# Fitting a nanobody to a DUF2200 protein

How does a binder grip a surface where acidic and basic side chains mingle with hydrophobic patches and exposed backbone? That is the problem posed by the helices and loops of this site on a bacterial DUF2200 domain-containing protein.

Target: MRQSVFDMKFAKIYPALVQKAERKGRIRAEVDEITAWLTGYSFTQIEEALSSDITYGDFLSNAPAYNSRAELIKGKVCGVQVETIEDPLMKRVRQLDKLVDELAKGKSLEEIKR

Starting nanobody: QWQLVESGGGLVQAGGSLRLSCTASGFSIKRYGMGWYRQTAGNEREWVALIGSFGTTNYADSVKGRFTISRDNAKNTVYLQMNSLKPEDTAVYYCTASTSHEVRGQASLYWGQGTPVTVSS

Predicted complex (target, then binder):
Amino acid sequence: MRQSVFDMKFAKIYPALVQKAERKGRIRAEVDEITAWLTGYSFTQIEEALSSDITYGDFLSNAPAYNSRAELIKGKVCGVQVETIEDPLMKRVRQLDKLVDELAKGKSLEEIKR
Amino acid sequence: QWQLVESGGGLVQAGGSLRLSCTASGFSIKRYGMGWYRQTAGNEREWVALIGSFGTTNYADSVKGRFTISRDNAKNTVYLQMNSLKPEDTAVYYCTASTSHEVRGQASLYWGQGTPVTVSS
């Protein structure tokens, strides 16, 4: 049985997202900013999550004020059209993936934060 | 008022080792990529090493296997361990922090004042 992304630790996933952005000349602070915008977590709460054993699934499902404007996130990431995803938690996974991809492709924070 | 202050530079024999330190004040380095550049007289600054916010390292080909970048977020300090030094490594070494600055999709660099390293033959 393959392990789902939901069961992976946030502390393992988030550095990989940051690394994707850093490889393209962006910085962690920008990934923190788009993550906070999307999920409603503060920078302090993201840091606390990184120091804990929380799973990625729980991080996303427990988001304190998930942004209603996430519905405006459309387009492909990893070969998947984000707006067509049926599973709500998988959609959240791909929504963050899409924002990090846009950051890595050179979009401004204003363009990314819909 | 951000500051990056390098230390540990000096004169060393070829084949020797030197450890540079860079201590930041006015901000915490933990959310930033940090790096080292060097400059010889009359030349542009040359990238040497980069360490990402979560510790991923990258090196210029000219220093791979000889130099090691590391960070200690608790001390707000970045290090460059330089082993097997060559006369060609003689330069002023600058610490950098990668900052978000806007428009172009590339990080801007905040620069320290530099620390001179001389490698004698």
């Amino acid at each position: 049985m393959r392990q789902s992304v939901f069961d992976m630790k946030f502390a393992k996933i988030y550095p990989a997202l940051v690394q994707k952005a850093e490889r393209k000349g962006r910085i962690r602070a920008e990934v923190d900013e788009i993550t906070a915008w999307l999920t409603g977590y503060s920078f302090t709460q993201i840091e606390e999550a990184l120091s804990s054993d929380i799973t990625y699934g729980d991080f996303l499902s427990n988001a304190p004020a998930y942004n209603s404007r996430a519905e405006l996130i459309k387009g492909k990431v990893c070969g998947v059209q984000v707006e067509t995803i049926e599973d709500p938690l998988m959609k959240r996974v791909r929504q963050l993936d899409k924002l990090v991809d846009e950051l890595a492709k050179g979009k401004s924070l204003e363009e990314i934060k819909r | 008022q951000w500051q990056l202050v390098e230390s540990g530079g000096g004169l060393v024999q070829a084949g020797g080792s030197l450890r540079l330190s860079c201590t930041a004040s006015g901000f915490s380095i933990k959310r930033y990529g940090m790096g080292w550049y060097r400059q010889t007289a009359g030349n542009e600054r040359e990238w040497v090493a980069l360490i990402g916010s979560f510790g991923t390292t990258n090196y210029a080909d000219s220093v791979k296997g000889r130099f090691t970048i590391s960070r200690d977020n608790a001390k707000n300090t970045v290090y460059l361990q330089m082993n097997s030094l060559k006369p060609e490594d003689t330069a002023v070494y600058y610490c950098t922090a990668s900052t978000s600055h806007e428009v172009r999709g590339q990080a801007s660099l905040y620069w320290g004042q530099g620390t001179p390293v001389t490698v004698s033959s």

All structures and outcomes here are computed rather than measured, and real binding may differ. Numbering runs sequentially along each chain, without an antibody scheme, and residues are the nanobody's unless marked as the target's. Each trial modifies the best design so far, the incumbent, and is compared with it.

## The rim of the target loop

Trial 1. In CDR3, S100 lies against target I27 and hydrogen-bonds to target E30, while Q106 grazes target G25. Any binding penalty from S100→E/Q106→Y?

Prediction: Yes, a penalty, and no reliable pose emerges. Glutamate may repel target E30, though the tyrosine could also contribute.

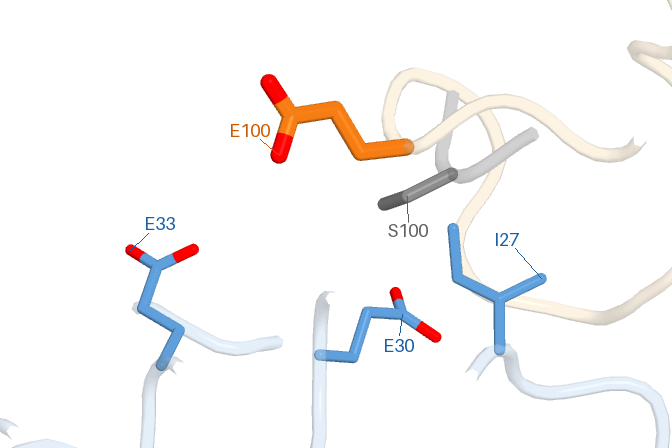
S100→E near target I27, E30 and E33, with the old side chain gray, the new one orange and target residues blue. The close-ups each come from a single predicted structure, whose polar contacts are dashed; the text follows the consensus of the predictions, so the two can differ.

Trial 2. Y32 in CDR1 rests on target I27 and A29; G105 in CDR3 skims target R26 and G106. Does Y32→F/G105→L gain or lose affinity?

Prediction: It loses affinity, and its placement is uncertain. Either the missing hydroxyl or the added bulk could be responsible.

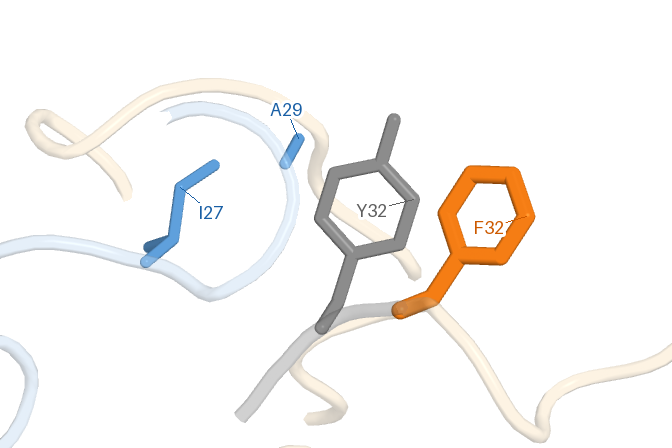
Y32→F beside target I27 and A29.

Trial 3. G52 in CDR2 just reaches target E22, and S100 meets target I27 and E30. Does G52→D/S100→G reduce affinity?

Prediction: Yes, affinity seems to decrease, with no settled pose. Aspartate may repel target E22, while glycine removes serine's hydrogen-bonding group.

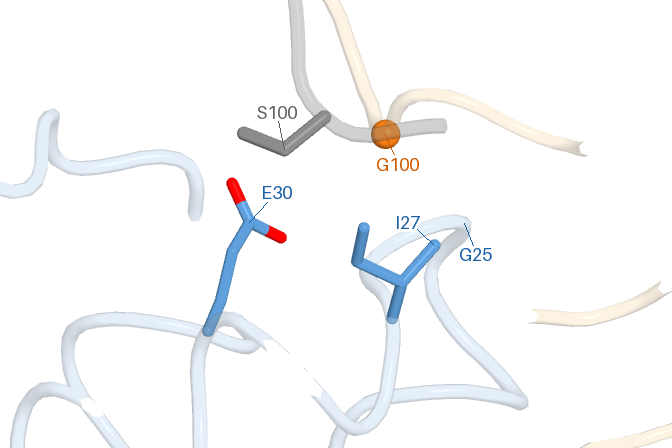
S100→G with target G25, I27 and E30.

## The middle of CDR3

Trial 4. V103 has no steady target contact. Is binding impaired by V103→G?

Prediction: Not at all; it is enhanced, and this variant becomes the incumbent. G103 brushes target R26, G106, K107 and S108, although S100 loses its hold on target E30. Glycine's small size and backbone freedom probably let the loop settle closer.

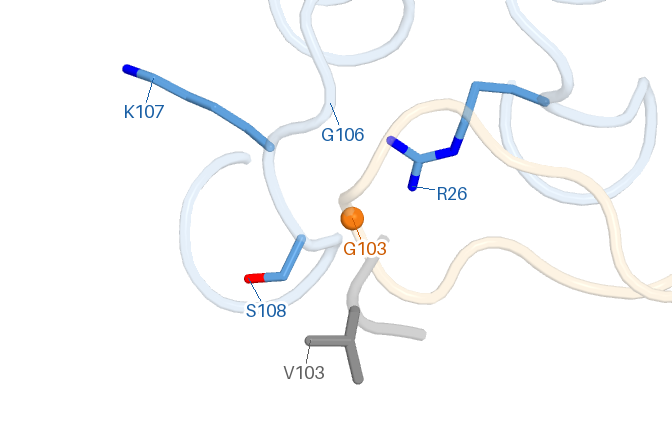
V103→G near target R26, G106, K107 and S108, with the old binder overlaid on the new pose.

Trial 5. T99 grazes target I27, and G103 has those light contacts. True or false: relative to the incumbent, T99→F/G103→E would favor binding?

Prediction: False; it would strongly disfavor binding, leaving no dependable pose. Either larger side chain may crowd CDR3.

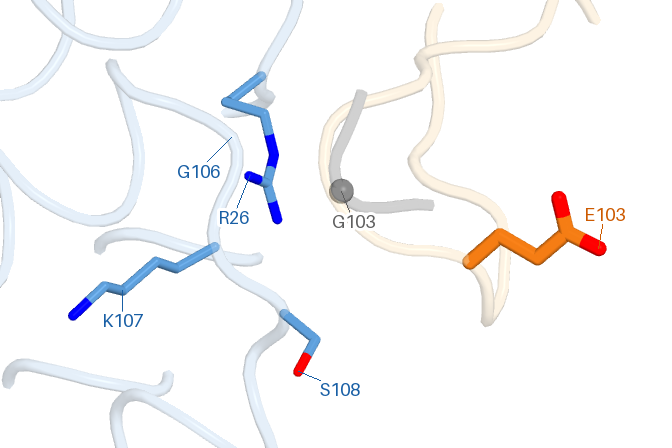
G103→E overlaid on the earlier pose, near target R26, G106, K107 and S108.

Trial 6. G52 lightly touches target E22, as R104 does target G106. Any binding penalty from G52→N/R104→H?

Prediction: Yes, a large penalty, and the complex is poorly defined. Both replacements of G52 accompany losses, hinting at limited room, but neither is tested alone.

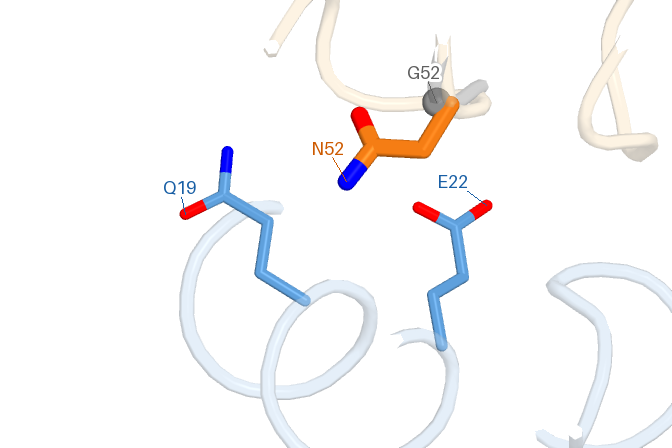
G52→N overlaid on the earlier pose, near target Q19 and E22.

## CDR1

Trial 7. R31 contacts target R28 and F43, bonds to the backbone of target A29 and forms a salt bridge with target D32. Y32 rests on target I27 and A29. Does R31→F/Y32→W gain or lose affinity?

Prediction: It loses much affinity and has no clear pose. Tryptophan may be too bulky, though its effect cannot be separated from arginine's removal.

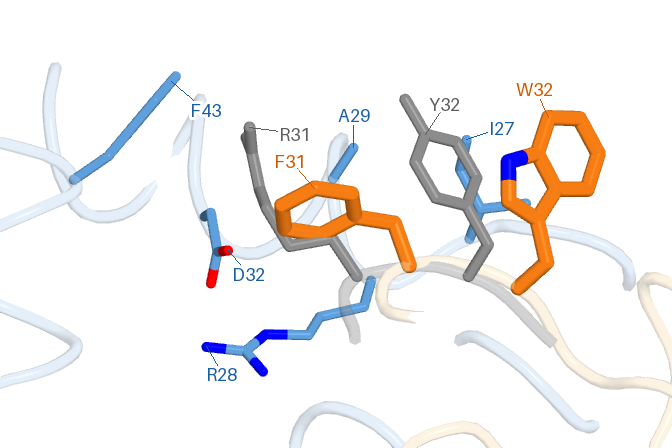
R31→F/Y32→W with target I27, R28, A29, D32 and F43.

Trial 8. G33 scarcely reaches target E22. Does G33→R reduce affinity?

Prediction: No, affinity seems steady, and the incumbent stays. R33 leans on target E22 and bonds to its backbone, S100 regains its bond to target E30, and E102 meets target S108. R31 loses its backbone bond to target A29, perhaps offsetting these gains.

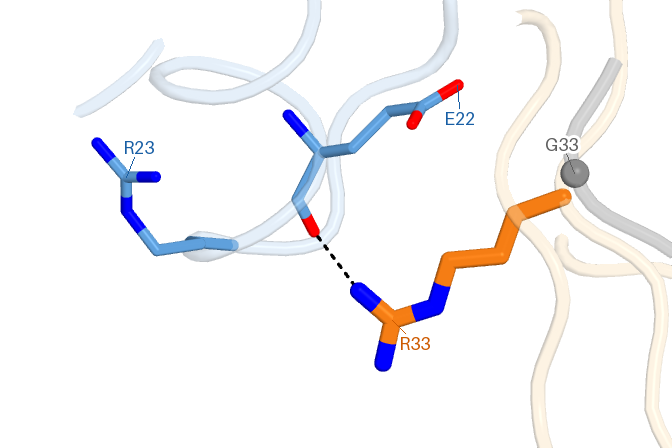
G33→R beside target E22 and R23.

## The flanks of CDR3

Trial 9. T99 makes slight contact with target I27. Is binding impaired by T99→F alone?

Prediction: Yes, impaired. F99 still only grazes target I27. S100 gains and R31 loses the same bonds as in the neutral trial 8, so the contacts do not explain the decline.

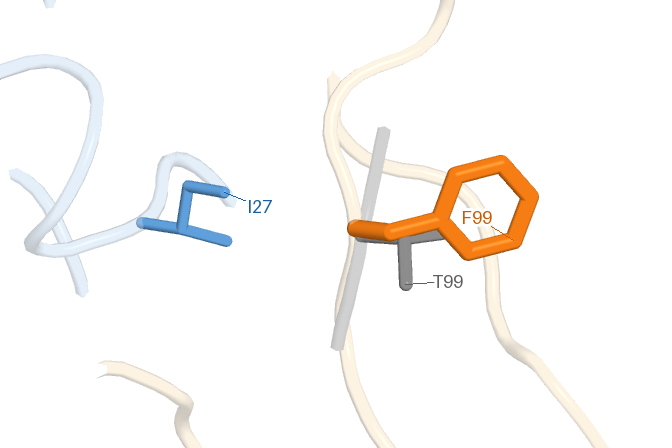
T99→F beside target I27.

Trial 10. Q106 and A107 both skim target G25. True or false: Q106→T/A107→D would favor binding?

Prediction: False; it would disfavor binding, and no convincing pose appears. Aspartate may sit poorly near the target's backbone carbonyls, or branched threonine may reshape CDR3.

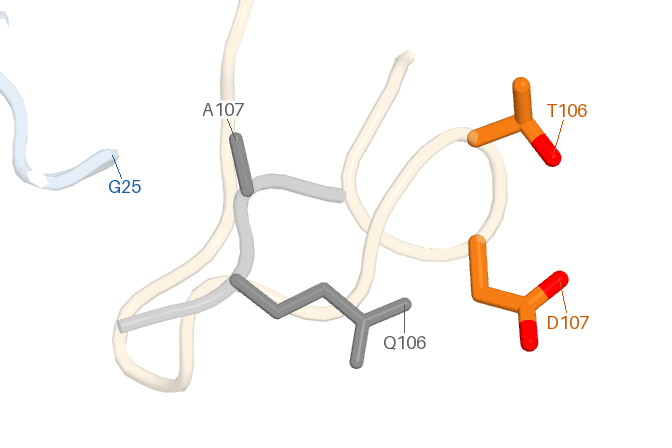
Q106→T/A107→D overlaid on the earlier pose, near target G25.

Trial 11. H101 brushes target E30 and L109. Any binding penalty from H101→N?

Prediction: None; it is a large bonus, and N101 joins G103 in the incumbent. N101 itself has no steady contact, but S100 bonds to target E30 again, and backbone hydrogen bonds link G103 to target L109 and A107 to target G25. The smaller residue seems to help its neighbors align.

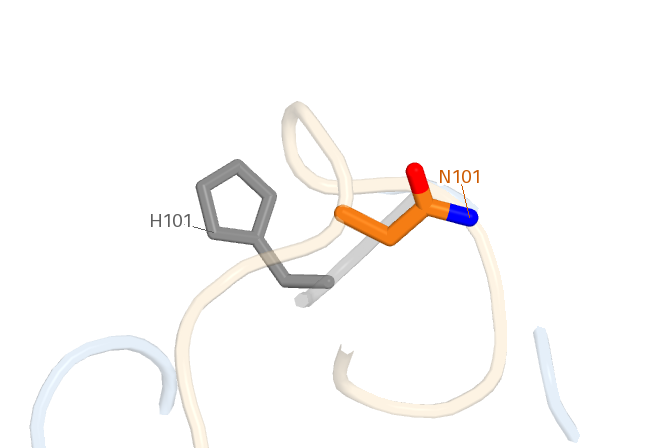
H101→N, with the old binder overlaid on the new pose and no target residue near enough to draw.

## CDR2 and CDR1 against the helices

Trial 12. S53 hydrogen-bonds to target E22 through backbone and side chain, and touches target R28. F54 nestles against target P15, V18, R28 and L50. Does S53→Y/F54→I gain or lose affinity?

Prediction: It loses affinity heavily, with no trustworthy pose. Tyrosine probably cannot reproduce serine's close bonding, and isoleucine may cover the largely hydrophobic patch less well than a flat ring.

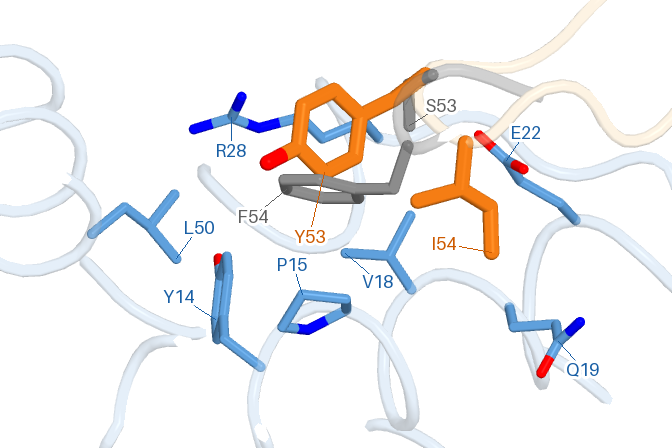
S53→Y/F54→I with target Y14, P15, V18, Q19, E22, R28 and L50.

Trial 13. R31 contacts target R28, A29 and F43 and pairs with target D32; S98 in CDR3 grazes target I27. Does R31→Y/S98→Y reduce affinity?

Prediction: No, affinity seems to increase, and both substitutions are carried forward. The pose shifts: Y31 lies against target R28 and A29, with a backbone bond to the former, while Y98 only grazes target I27. S100 settles on target I27, and N101 bonds to the backbone of target K24 and G25. Y32 leaves target A29, and G103 loses its bonds to target R26 and L109. The new fit apparently outweighs these losses and the salt bridge, but neither tyrosine can be credited alone.

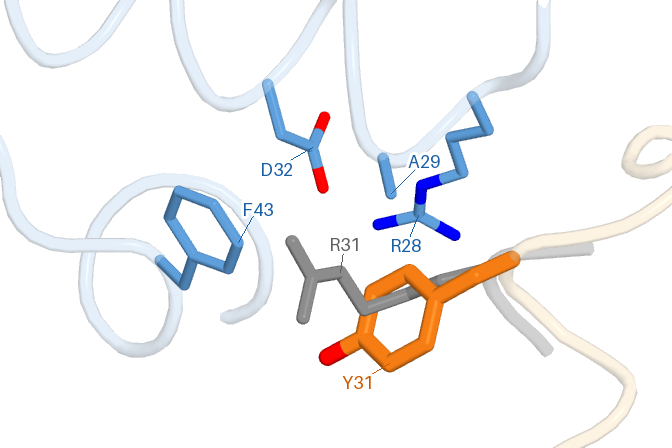
R31→Y with target R28, A29, D32 and F43.

## Polar contacts around the target loop

Trial 14. S100 touches target I27 and bonds to target E30. Is binding impaired by S100→N?

Prediction: Yes, severely. In a shifted pose, N100 meets target E30 without a hydrogen bond. G105 gains a bond to target R26, but N101 loses its bonds and Y31 leaves target A29. Serine's size and hydroxyl appear well matched to this spot.

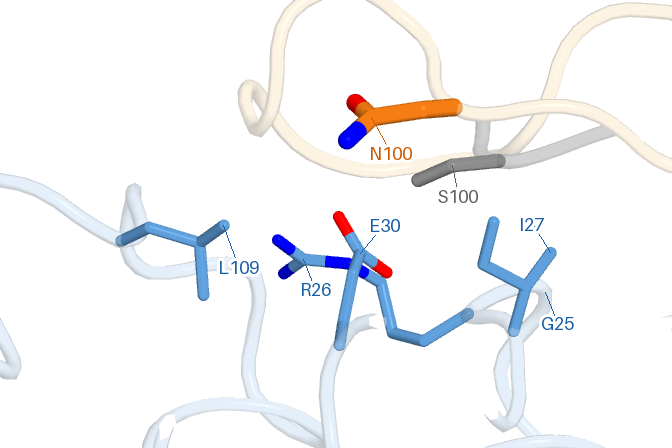
S100→N with target G25, R26, I27, E30 and L109.

Trial 15. S53 bonds to target E22 and lies against target R28. True or false: S53→R would favor binding?

Prediction: False; it would greatly disfavor binding, leaving the pose unresolved. Although its charge complements target E22, arginine, like tyrosine, probably needs too much room, and it may repel target R28.

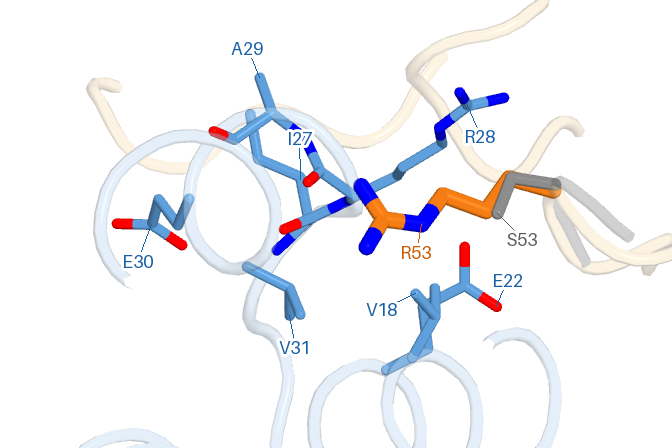
S53→R overlaid on the earlier pose, among target residues including V18, E22 and R28.

Trial 16. N101 rests on target G25 and bonds to the backbone of target K24 and G25. Any binding penalty from N101→W?

Prediction: Yes, a large one. W101 finds no steady contact, and S100 trades its packing on target I27 for contact and a bond with target R26. Together with histidine's result, this suggests that rings fit poorly here.

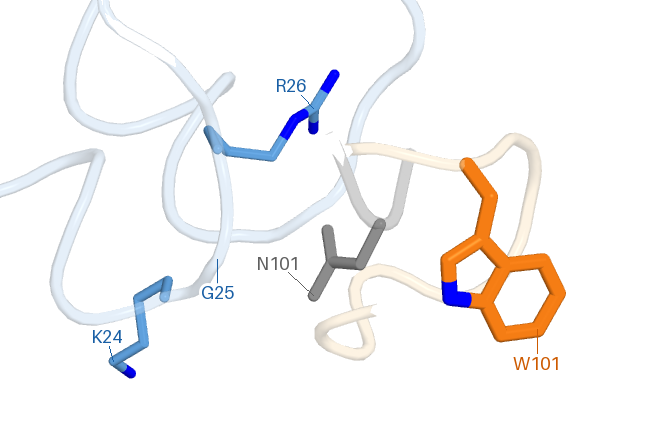
N101→W near target K24, G25 and R26.

Trial 17. E102 only skims target R26 and G106. Does E102→D gain or lose affinity?

Prediction: It loses a great deal. D102 has no steady contact, and the pose shifts. G103 bonds to target L109 and G105 to target R26, but Y31 leaves target A29, S100 leaves target I27 and N101 loses its bond to target K24. Removing one methylene may alter the whole loop's shape.

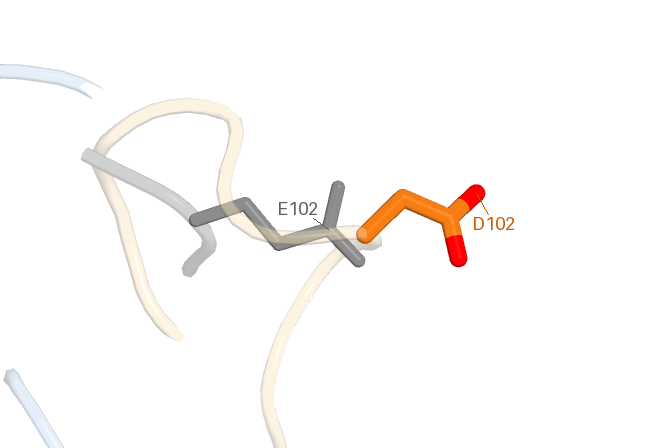
E102→D, with the old binder overlaid on the new pose and no target residue near enough to draw.

## The hydrophobic patch and the CDR3 turn

Trial 18. F54 covers target P15, V18, R28 and L50; G103 brushes target R26 and G106. Does F54→Y/G103→Y reduce affinity?

Prediction: Yes, affinity seems to fall sharply, with no reliable placement. Burying a hydroxyl at position 54 could be costly, as could bulk at 103.

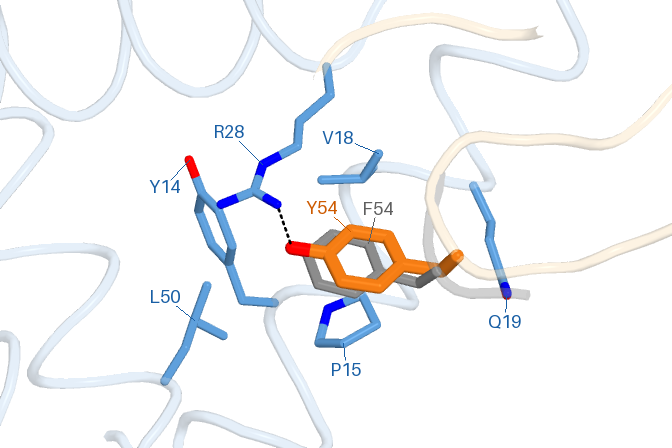
F54→Y with target Y14, P15, V18, Q19, R28 and L50.

Trial 19. G103 lightly touches target R26 and G106. Is binding impaired by G103→D?

Prediction: Yes, greatly, and no clear pose forms despite the positive target R26 nearby. A need for glycine's compactness or flexibility would also fit the valine, glutamate and tyrosine results.

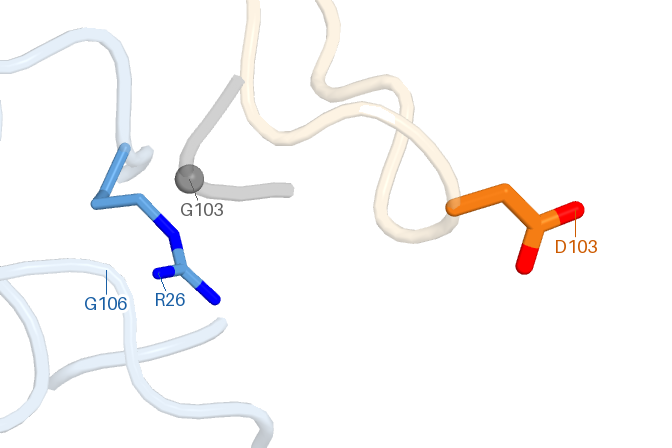
G103→D overlaid on the earlier pose, near target R26 and G106.

## The whole interface

The best design carries R31→Y/S98→Y/H101→N/V103→G. It is predicted to bind far better than the start, with a confidently modelled interface.

Final nanobody: QWQLVESGGGLVQAGGSLRLSCTASGFSIKYYGMGWYRQTAGNEREWVALIGSFGTTNYADSVKGRFTISRDNAKNTVYLQMNSLKPEDTAVYYCTAYTSNEGRGQASLYWGQGTPVTVSS

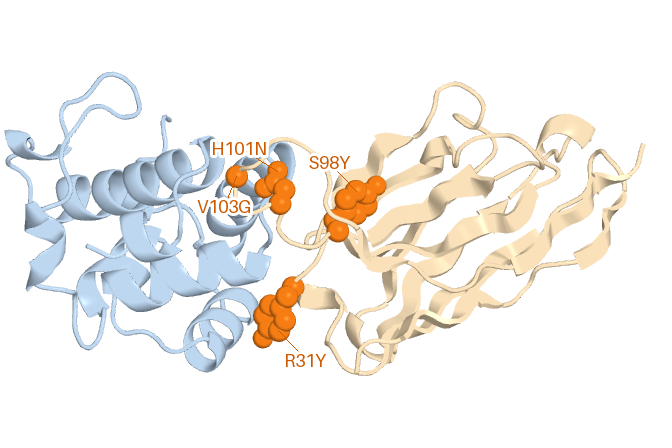
The final complex, with the target pale blue, the binder pale orange and side chains that differ from the start as orange spheres.

Against the helices, the predictions favor a small hydrogen-bonding S53 at target E22 and an aromatic F54 on the hydrophobic patch. T56, never varied, bonds to target Q19. Y31 and Y32 cover target I27 through A29, with Y31 favored in company with Y98 even without a salt bridge.

In CDR3, they favor compact polar residues, S100 at target I27 and E30 and N101 along the backbone of target K24 and G25, supported by glutamate at 102 and glycine at 103. They disfavor bulk at 53 and 99 through 101, shortening E102, and adding a side chain at 103. At this site, fit and loop shape appear to matter more than placing an opposite charge beside a charged target residue.